Antibody Fv variants against a VbhA family antitoxin

The target is an antitoxin VbhA family protein from Microbacterium invictum.

Target sequence: MALVNWSGRRGVVVTITEQRAKQVEAAIHSAEIEGLTVTSATRADADSYVAGTIDSAELLDRVRSRYGLT

Starting Fv, numbered sequentially along each chain: VH: QVQLKESGPGLVAPSQSLSITCTVSGFSLTSAAINWVRQPPEKGLEWLGMISIRGITQYNSALKSRLSITKDNSKSQVFLKMNSLQTDDTARYYCAMTLSMRGFDYWGQGTLVTVSA VL: NIMMTQSPSSLAVSAGEKVTMSCKSSQSLVNKYIGKKYLAWYQQKPGQSPKLLIYWGSNRFSGVPDRFTGSGSGTDFTLTINSVQTEDLAVYYCHQLQDLSTFGGGTKLEIK

Here is the predicted structure of the unmutated complex.
């Protein structure tokens, strides 16, 4: 997976892995406000997403199925 | 002040269903999640399940097939239904509020449910 | 499923003594993406509902006296009462919120 520079600032690089980790952090904050736990199975899916093993569409499909969302 | 109050049937025959209502005052159900916990006499606490701000539910996996949690935001009420009660379901049933997953910030007084033939 | 083990199951102390009690989880209660410790402590006095004492491992809930201290991380957590008062007679429960919810079996504190 190619590195993506987001800021244009010299010496600052945000990898796709780091960008995905920040997206997961924000989603966990949102779940906390909602009063939901992020189960171990969901955390494993999030880890796969951060690592690049699955994309965002696959992550959403797994989460929706697990929580019974449509 | 935030208050939660459980209202239930008291006595239930085996194999029947349990329905308990949690009435919340001093806080909006659109801003907090509600959890259900039970405590058998002289025993510890067992989490049953929850309903989130937007109505998403999570359940204790061992009990999931028997539980249903719903709510009515306009009445400020949360409902617990549990099917196929047996004598070991005898417990005090609590509802409790959680804010930002800190823990259960506020608890009702609980309502005793006795399952007896 | 995260198992929670509390020890001791009971203890008795004199007023003014320091008390510690242990809570151990089968999995880490630290969320690696946020760094929070999803561990809470409750006090349940005889005939009363549980009351939140400590959240996120070490934060005192509103109105909780500073003699109550939560500590630990990962899988090992401790509740300390620095100078036990007679009104501290209760069962104390730990609670994980990392993956659904699980309570420990409780530690009963008696005052001699």
């Amino acid at each position: 997976m190619a590195l993506v520079n987001w800021s244009g600032r010299r010496g600052v690089v945000v990898t796709i892995t780091e960008q995905r980790a920040k997206q997961v952090e924000a989603a966990i904050h949102s779940a906390e406000i909602e009063g939901l736990t992020v189960t171990s199975a969901t955390r494993a899916d999030a880890d796969s997403y951060v690592a690049g093993t699955i994309d965002s569409a696959e992550l959403l499909d797994r989460v929706r199925s697990r929580y019974g969302l449509t | 002040q935030v208050q939660l109050k459980e209202s239930g049937p008291g006595l239930v025959a085996p194999s029947q269903s349990l329905s308990i209502t949690c009435t919340v005052s001093g806080f909006s159900l659109t801003s907090a999640a509600i959890n259900w916990v039970r405590q058998p006499p002289e025993k510890g606490l067992e989490w049953l399940g929850m309903i989130s701000i937007r109505g998403i539910t999570q359940y204790n996996s061992a009990l999931k097939s028997r539980l249903s949690i719903t709510k009515d935001n306009s009445k400020s009420q949360v409902f617990l239904k549990m099917n196929s009660l047996q004598t070991d379901d005898t417990a005090r049933y609590y509802c409790a509020m959680t804010l930002s997953m800190r823990g259960f910030d506020y608890w009702g007084q609980g309502t005793l449910v006795t399952v007896s033939a | 499923n995260i198992m929670m083990t509390q020890s001791p199951s009971s203890l008795a102390v004199s007023a003014g003594e320091k008390v510690t009690m242990s809570c151990k989880s089968s999995q880490s209660l630290v969320n690696k993406y946020i760094g929070k410790k999803y561990l809470a402590w409750y006090q349940q006095k005889p005939g009363q509902s549980p009351k939140l004492l400590i959240y996120w491992g070490s934060n005192r809930f509103s109105g909780v006296p500073d003699r109550f201290t939560g500590s630990g991380s990962g899988t090992d957590f401790t509740l300390t009462i620095n100078s036990v008062q007679t009104e501290d007679l209760a069962v104390y429960y730990c609670h994980q919120l990392q993956d659904l919810s699980t309570f420990g079996g409780g530690t009963k504190l008696e005052i001699k």

All structures and binding outcomes here are computer predictions, judged by a model's score for the interface rather than measured.

1. VH Q58L + VL Q98Y + VL S101N. In the starting parent, VH Q58 lies against target L36 and hydrogen bonds to T37, VL Q98 contacts target R43, and VL S101 has no lasting partner. The variant is predicted to impair binding and is dropped. VH L58 reaches target Y67, but its hydrogen bonds to T37 are gone, as is the one from the VL L100 backbone. The added hydrophobic contact may not repay these polar losses.

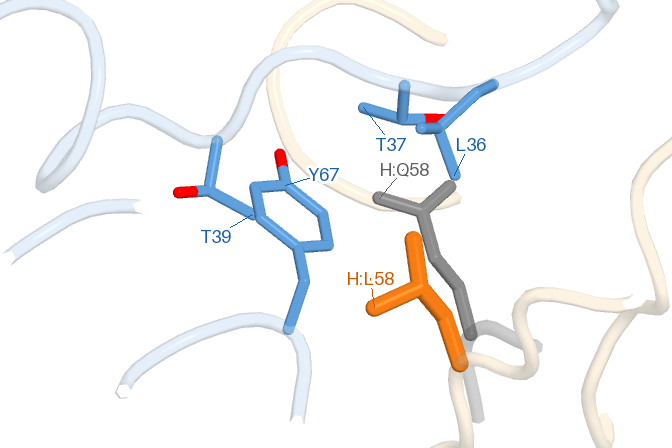
VH Q58L, with the old side chain gray, the new one orange, and target L36, T37, T39 and Y67 blue. In every panel, a dashed line is a polar contact in that particular model; only those that persist from model to model count as bonds in the text.

2. VL N31L + VL L97K + VL D99H. VL N31 grazes target I28, VL L97 grazes target T37, and VL D99 rests on target T39 while hydrogen bonding to S40. The modelled interaction gets much weaker, and the parent stays. No reliable pose emerges, so contacts cannot explain the loss, though the shift toward positive charge in CDR-L3 is one possibility.

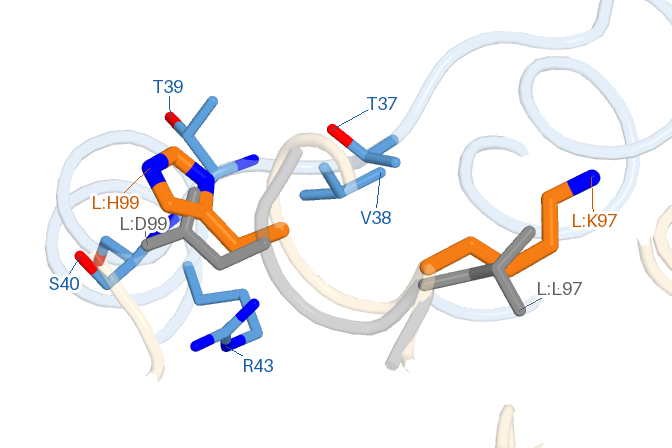
VL D99H + VL L97K, laid onto the parent's pose, near target T37, T39, S40 and R43.

3. VH R54S + VH M101L. VH R54 forms a salt bridge with target E34, and VH M101 covers target E32, G35, L36 and T37. The pair is predicted to improve binding, and this variant becomes the parent. VH S54 keeps the backbone hydrogen bond to target E34 and replaces the salt bridge with a side-chain hydrogen bond, while VH L101 covers the same patch as methionine. Both new side chains are less flexible and may cost less to order, but their effects are not separated.

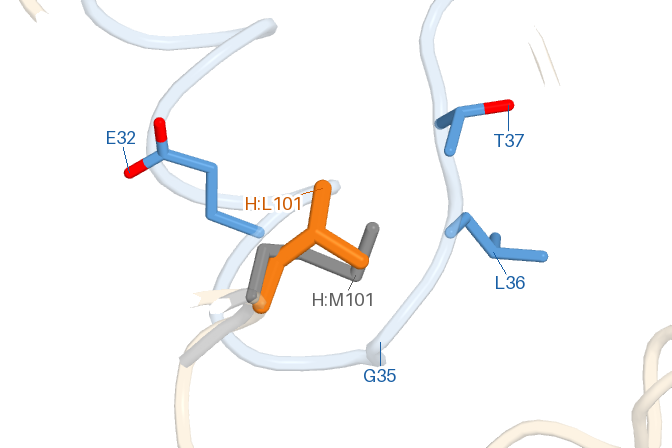
VH M101L with target E32, G35, L36 and T37.

4. VL N31D + VL Y33L + VL Q98F. VL N31 brushes target I28, and VL Q98 leans on target R43. VL Y33 sits among target A21, V24, I28 and V50 and hydrogen bonds to D47. By the score, the variant is far inferior and is discarded. The Fv docks differently: VL D31 pairs with target R66, VL L33 meets target R62, S65 and R66, and VL F98 meets target T39 and S40. Losing the tyrosine plausibly removes an anchor for the original pose.

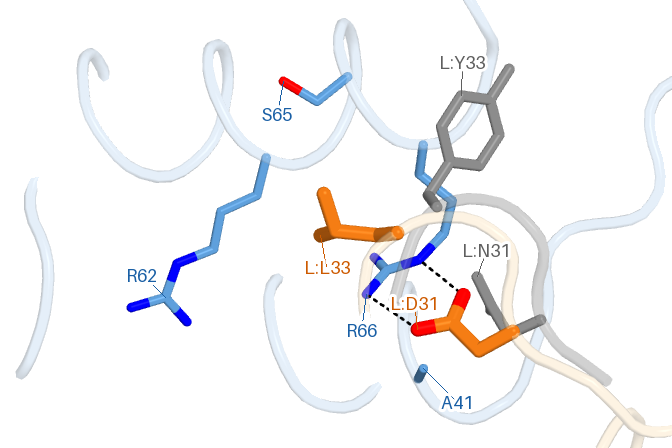
VL Y33L + VL N31D, with the parent laid onto the new pose, near target A41, R62, S65 and R66.

5. VH M50I + VL Y38T. VH M50 touches target G35 and L36, while VL Y38 lies against target E32 and hydrogen bonds to it. Predicted binding is sharply impaired, leaving the parent in place. The model cannot place the Fv with confidence. Threonine is probably too short to reach the glutamate, and branched isoleucine may fit the target loop poorly.

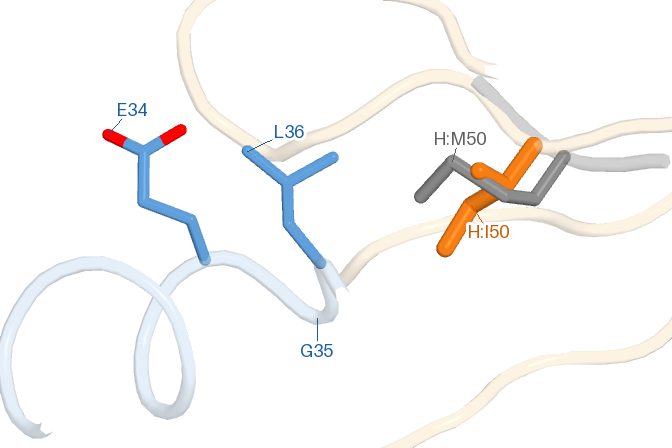
VH M50I with target E34, G35 and L36.

6. VH S54I + VH L101P + VL Y38F. VH S54 hydrogen bonds to target E34, VL Y38 does so to target E32, and VH L101 spans target E32 and G35 to T37. The modelled interaction becomes far weaker, so these edits are dropped. With no dependable pose, the explanation rests on chemistry: two hydroxyls that serve glutamates disappear, and proline may distort CDR-H3.

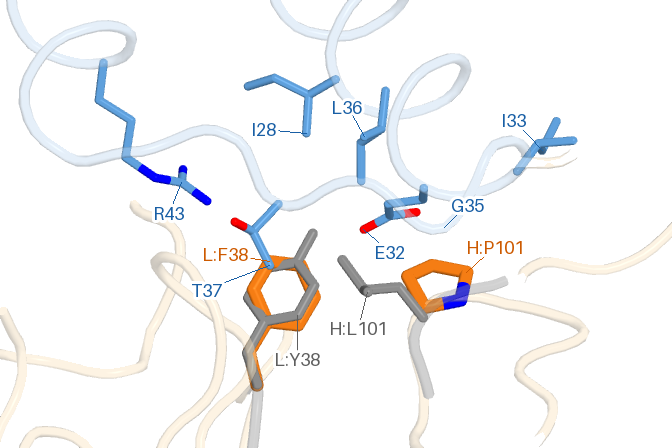
VH L101P + VL Y38F, laid onto the parent's pose, near target E32, G35, L36 and T37.

7. VH D105Q + VL I34T + VL Q98I. VH D105 makes no persistent target contact, VL I34 touches target I28, and VL Q98 touches target R43. This variant is superior by the score and takes over as the parent. VL T34 still meets target I28, VL I98 adds a backbone hydrogen bond to its contact with target R43, and VH I56 now reaches target Y67. VH Q105 remains without a partner. Threonine may suit the polar surroundings of target I28, and isoleucine may steady CDR-L3, but no single edit can be credited.

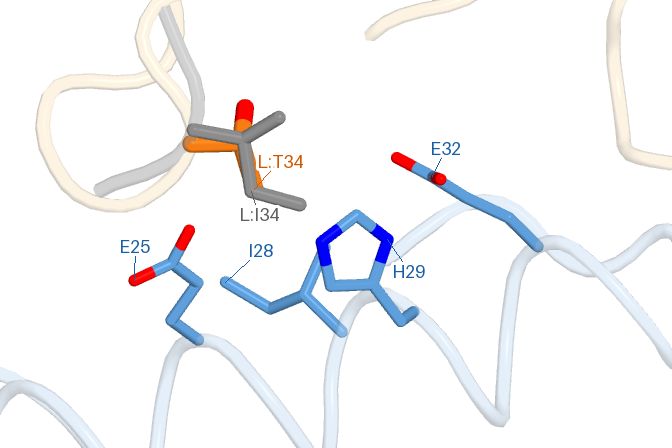
VL I34T with target E25, I28, H29 and E32.

8. VH S54R + VH S100G + VL T34I. VH S54 hydrogen bonds to target E34, VH S100 skims target E32 and I33, and VL T34 rests on target I28. The combination is predicted to impair binding and is not kept. VH R54 regains its salt bridge, VL I34 spreads over target E25, I28 and H29, and VH G100 only grazes target E32. These broader contacts do not explain the decline; glycine may loosen CDR-H3, or the two reversions may undo earlier gains.

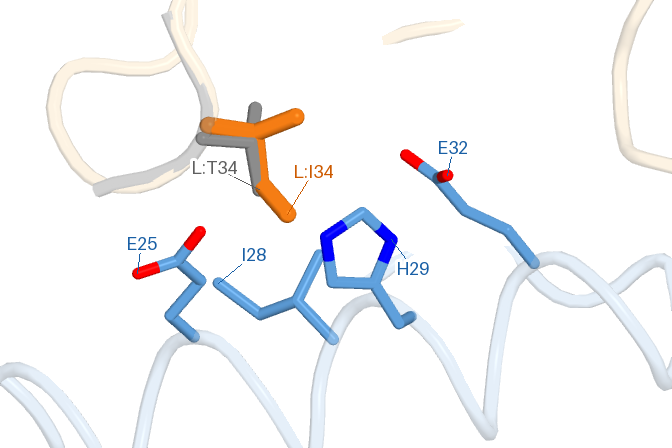
VL T34I with target E25, I28, H29 and E32.

9. VH S54R + VH Q58L + VL I98Y. In the parent, VH S54 engages target E34, VH Q58 engages target L36 and T37, and VL I98 engages target R43. The modelled interaction gets weaker, and the parent holds. VH R54 forms its salt bridge and VL Y98 preserves the contacts with target R43. VH L58 again exchanges hydrogen bonds to target T37 for contact with Y67, which, as in variant 1, looks like a poor trade.

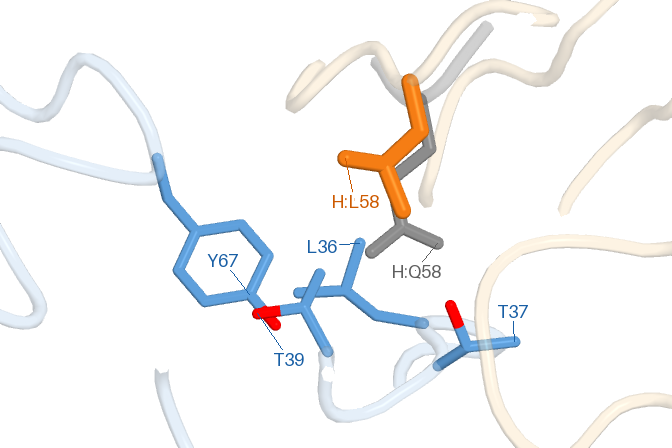
VH Q58L with target L36, T37, T39 and Y67.

10. VH S54R + VH Q58L + VH L101M. VH S54 and VH Q58 hydrogen bond to target E34 and T37 respectively, and VH L101 covers target E32 and G35 to T37. The result is far inferior by the score and is set aside. VH R54 and VH L58 behave as in variant 9, while VH M101 misses target L36. The backbone hydrogen bond to target T37 shifts from VL L100 to VL L97 and VL I98. The larger drop suggests that leucine is preferable at VH 101, although the two variants also differ at VL 98.

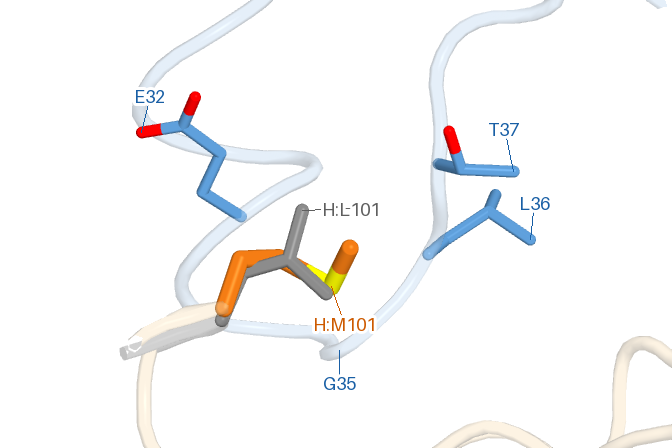
VH L101M with target E32, G35, L36 and T37.

11. VH S54V + VH I56M + VL Y33I. VH S54 hydrogen bonds to target E34, and VH I56 meets target L36, Y67 and L69. VL Y33 lies across target A21, V24, E25, I28 and V50, hydrogen bonding to D47. These edits are predicted to impair binding severely, and none is retained. No convincing pose appears. Valine and isoleucine cannot offer hydroxyls to the two acidic partners, a likely part of the cost.

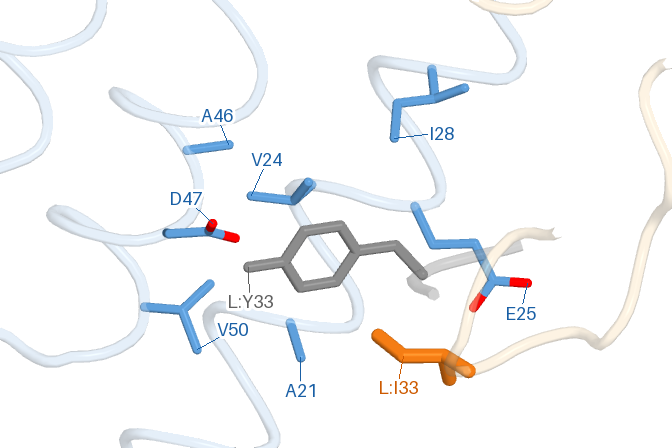
VL Y33I, laid onto the parent's pose, near target A21, V24, I28, D47 and V50.

12. VH S52I + VL D99S. VH S52 nestles against target E34 and L36, hydrogen bonding to the former, and VL D99 touches target T39. The parent stays, as the modelled interaction gets much weaker. The new pose is uncertain, but isoleucine lacks the hydroxyl and could crowd the target loop.

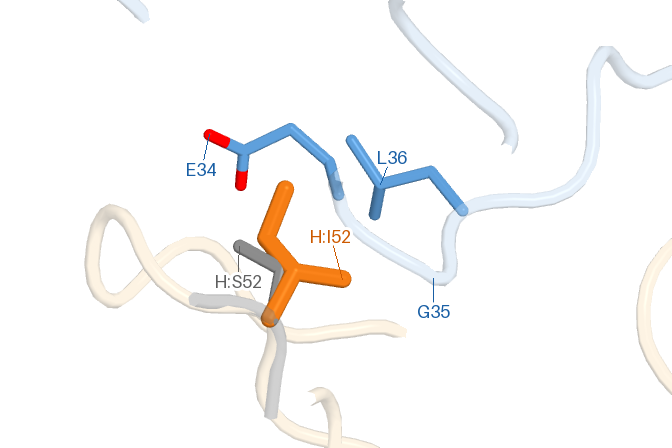
VH S52I, laid onto the parent's pose, near target E34, G35 and L36.

13. VH S52R + VH S54N + VL K36F. Both VH serines hydrogen bond to target E34, while VL K36 hydrogen bonds to target H29 and forms a salt bridge with E32. Far inferior by the score, the variant is dropped. It has no trustworthy pose. Arginine may be too large for VH 52 despite its complementary charge, and phenylalanine cannot replace the lysine's polar interactions.

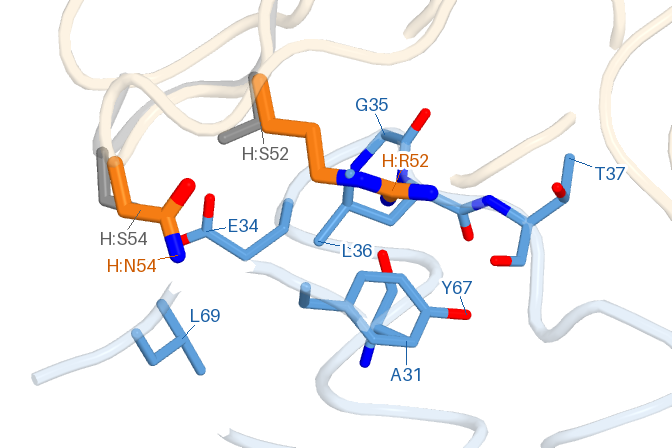
VH S52R + VH S54N, laid onto the parent's pose, near target E34, G35, L36 and Y67.

14. VH A33Y + VL D99T. VH A33 lightly touches target E34 and G35, and VL D99 rests on target T39. The pair is predicted to impair binding greatly, so the parent is unchanged. Placement of the Fv is unresolved. There may be no room for a ring at VH 33, though every variant replacing VL D99 has also fared badly.

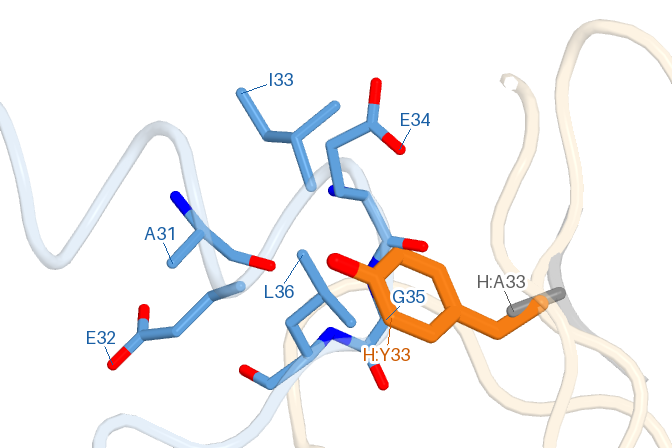
VH A33Y, laid onto the parent's pose, near target E32, I33, E34 and G35.

15. VH I53H + VL N31W. VH I53 lies against target E34 and holds it through backbone hydrogen bonds, while VL N31 just reaches target I28 and R43. The modelled interaction weakens, and the edits are not carried forward. VH H53 gains contacts with target I33 but loses a backbone hydrogen bond to E34. VL W31 settles on target I28 and R43, while VL Y33 loses target I28 and VH I56 loses target Y67. The new contacts seem to come at the expense of existing ones.

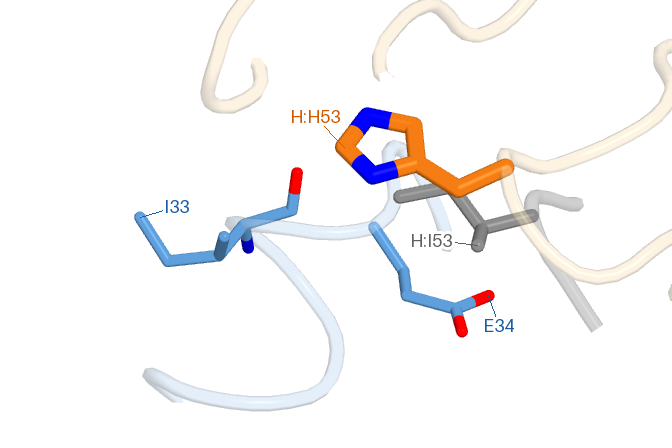
VH I53H with target I33 and E34.

16. VH A33L + VH S52Y + VH I53N. VH A33 skims target E34 and G35, VH S52 contacts target E34 and L36, and the VH I53 backbone hydrogen bonds to target E34. The score rates this variant far inferior, and the parent remains. No pose is well defined; two larger side chains probably overfill the space around the target loop.

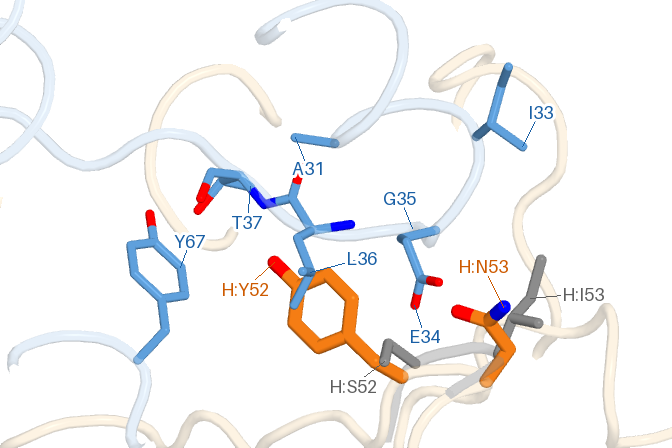
VH S52Y + VH I53N, laid onto the parent's pose, near target I33, E34, G35 and L36.

The best design is variant 7, which carries VH R54S + VH M101L + VH D105Q + VL I34T + VL Q98I. It is far superior to the start by the score, and its interface is predicted with confidence.

Final Fv: VH: QVQLKESGPGLVAPSQSLSITCTVSGFSLTSAAINWVRQPPEKGLEWLGMISISGITQYNSALKSRLSITKDNSKSQVFLKMNSLQTDDTARYYCAMTLSLRGFQYWGQGTLVTVSA VL: NIMMTQSPSSLAVSAGEKVTMSCKSSQSLVNKYTGKKYLAWYQQKPGQSPKLLIYWGSNRFSGVPDRFTGSGSGTDFTLTINSVQTEDLAVYYCHQLIDLSTFGGGTKLEIK

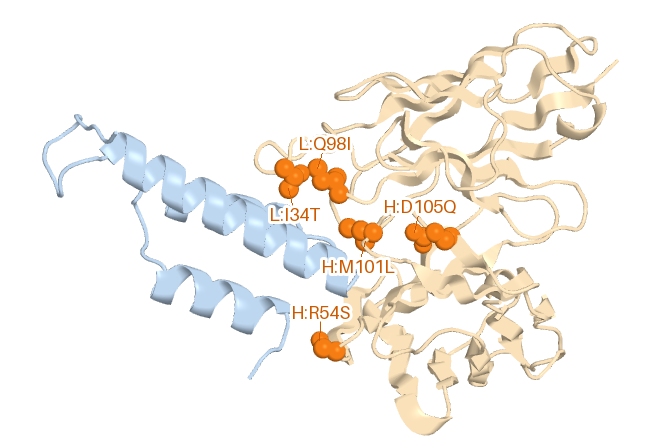
The final complex, with the target pale blue, the binder pale orange and side chains that differ from the start as orange spheres.

The predictions favor a close fit around target E34 to T37, although each positional preference is inferred from combined edits. Serines at VH 52 and VH 54, with the VH I53 backbone, supply hydrogen bonds to target E34. Hydrophobic VH M50, VH I56 and VH L101 surround target L36, while the VH Q58 amide and the VL L100 backbone hydrogen bond to target T37.

Along the target helices, the predictions favor tyrosine at VL 33, which covers the patch around target I28 and hydrogen bonds to D47. They also favor retaining VL K36 and VL Y38 against target E32; VL K32 pairs with target D47 but is untested. The best design places threonine at VL 34 beside target I28, isoleucine at VL 98 beside target R43, and aspartate at VL 99 beside target T39.

The predictions argue against bulk at VH 33 or VH 52, leucine at VH 58, and stripping hydroxyls from partners of the target's acidic residues. An extra salt bridge or broader contact does not by itself ensure stronger predicted binding.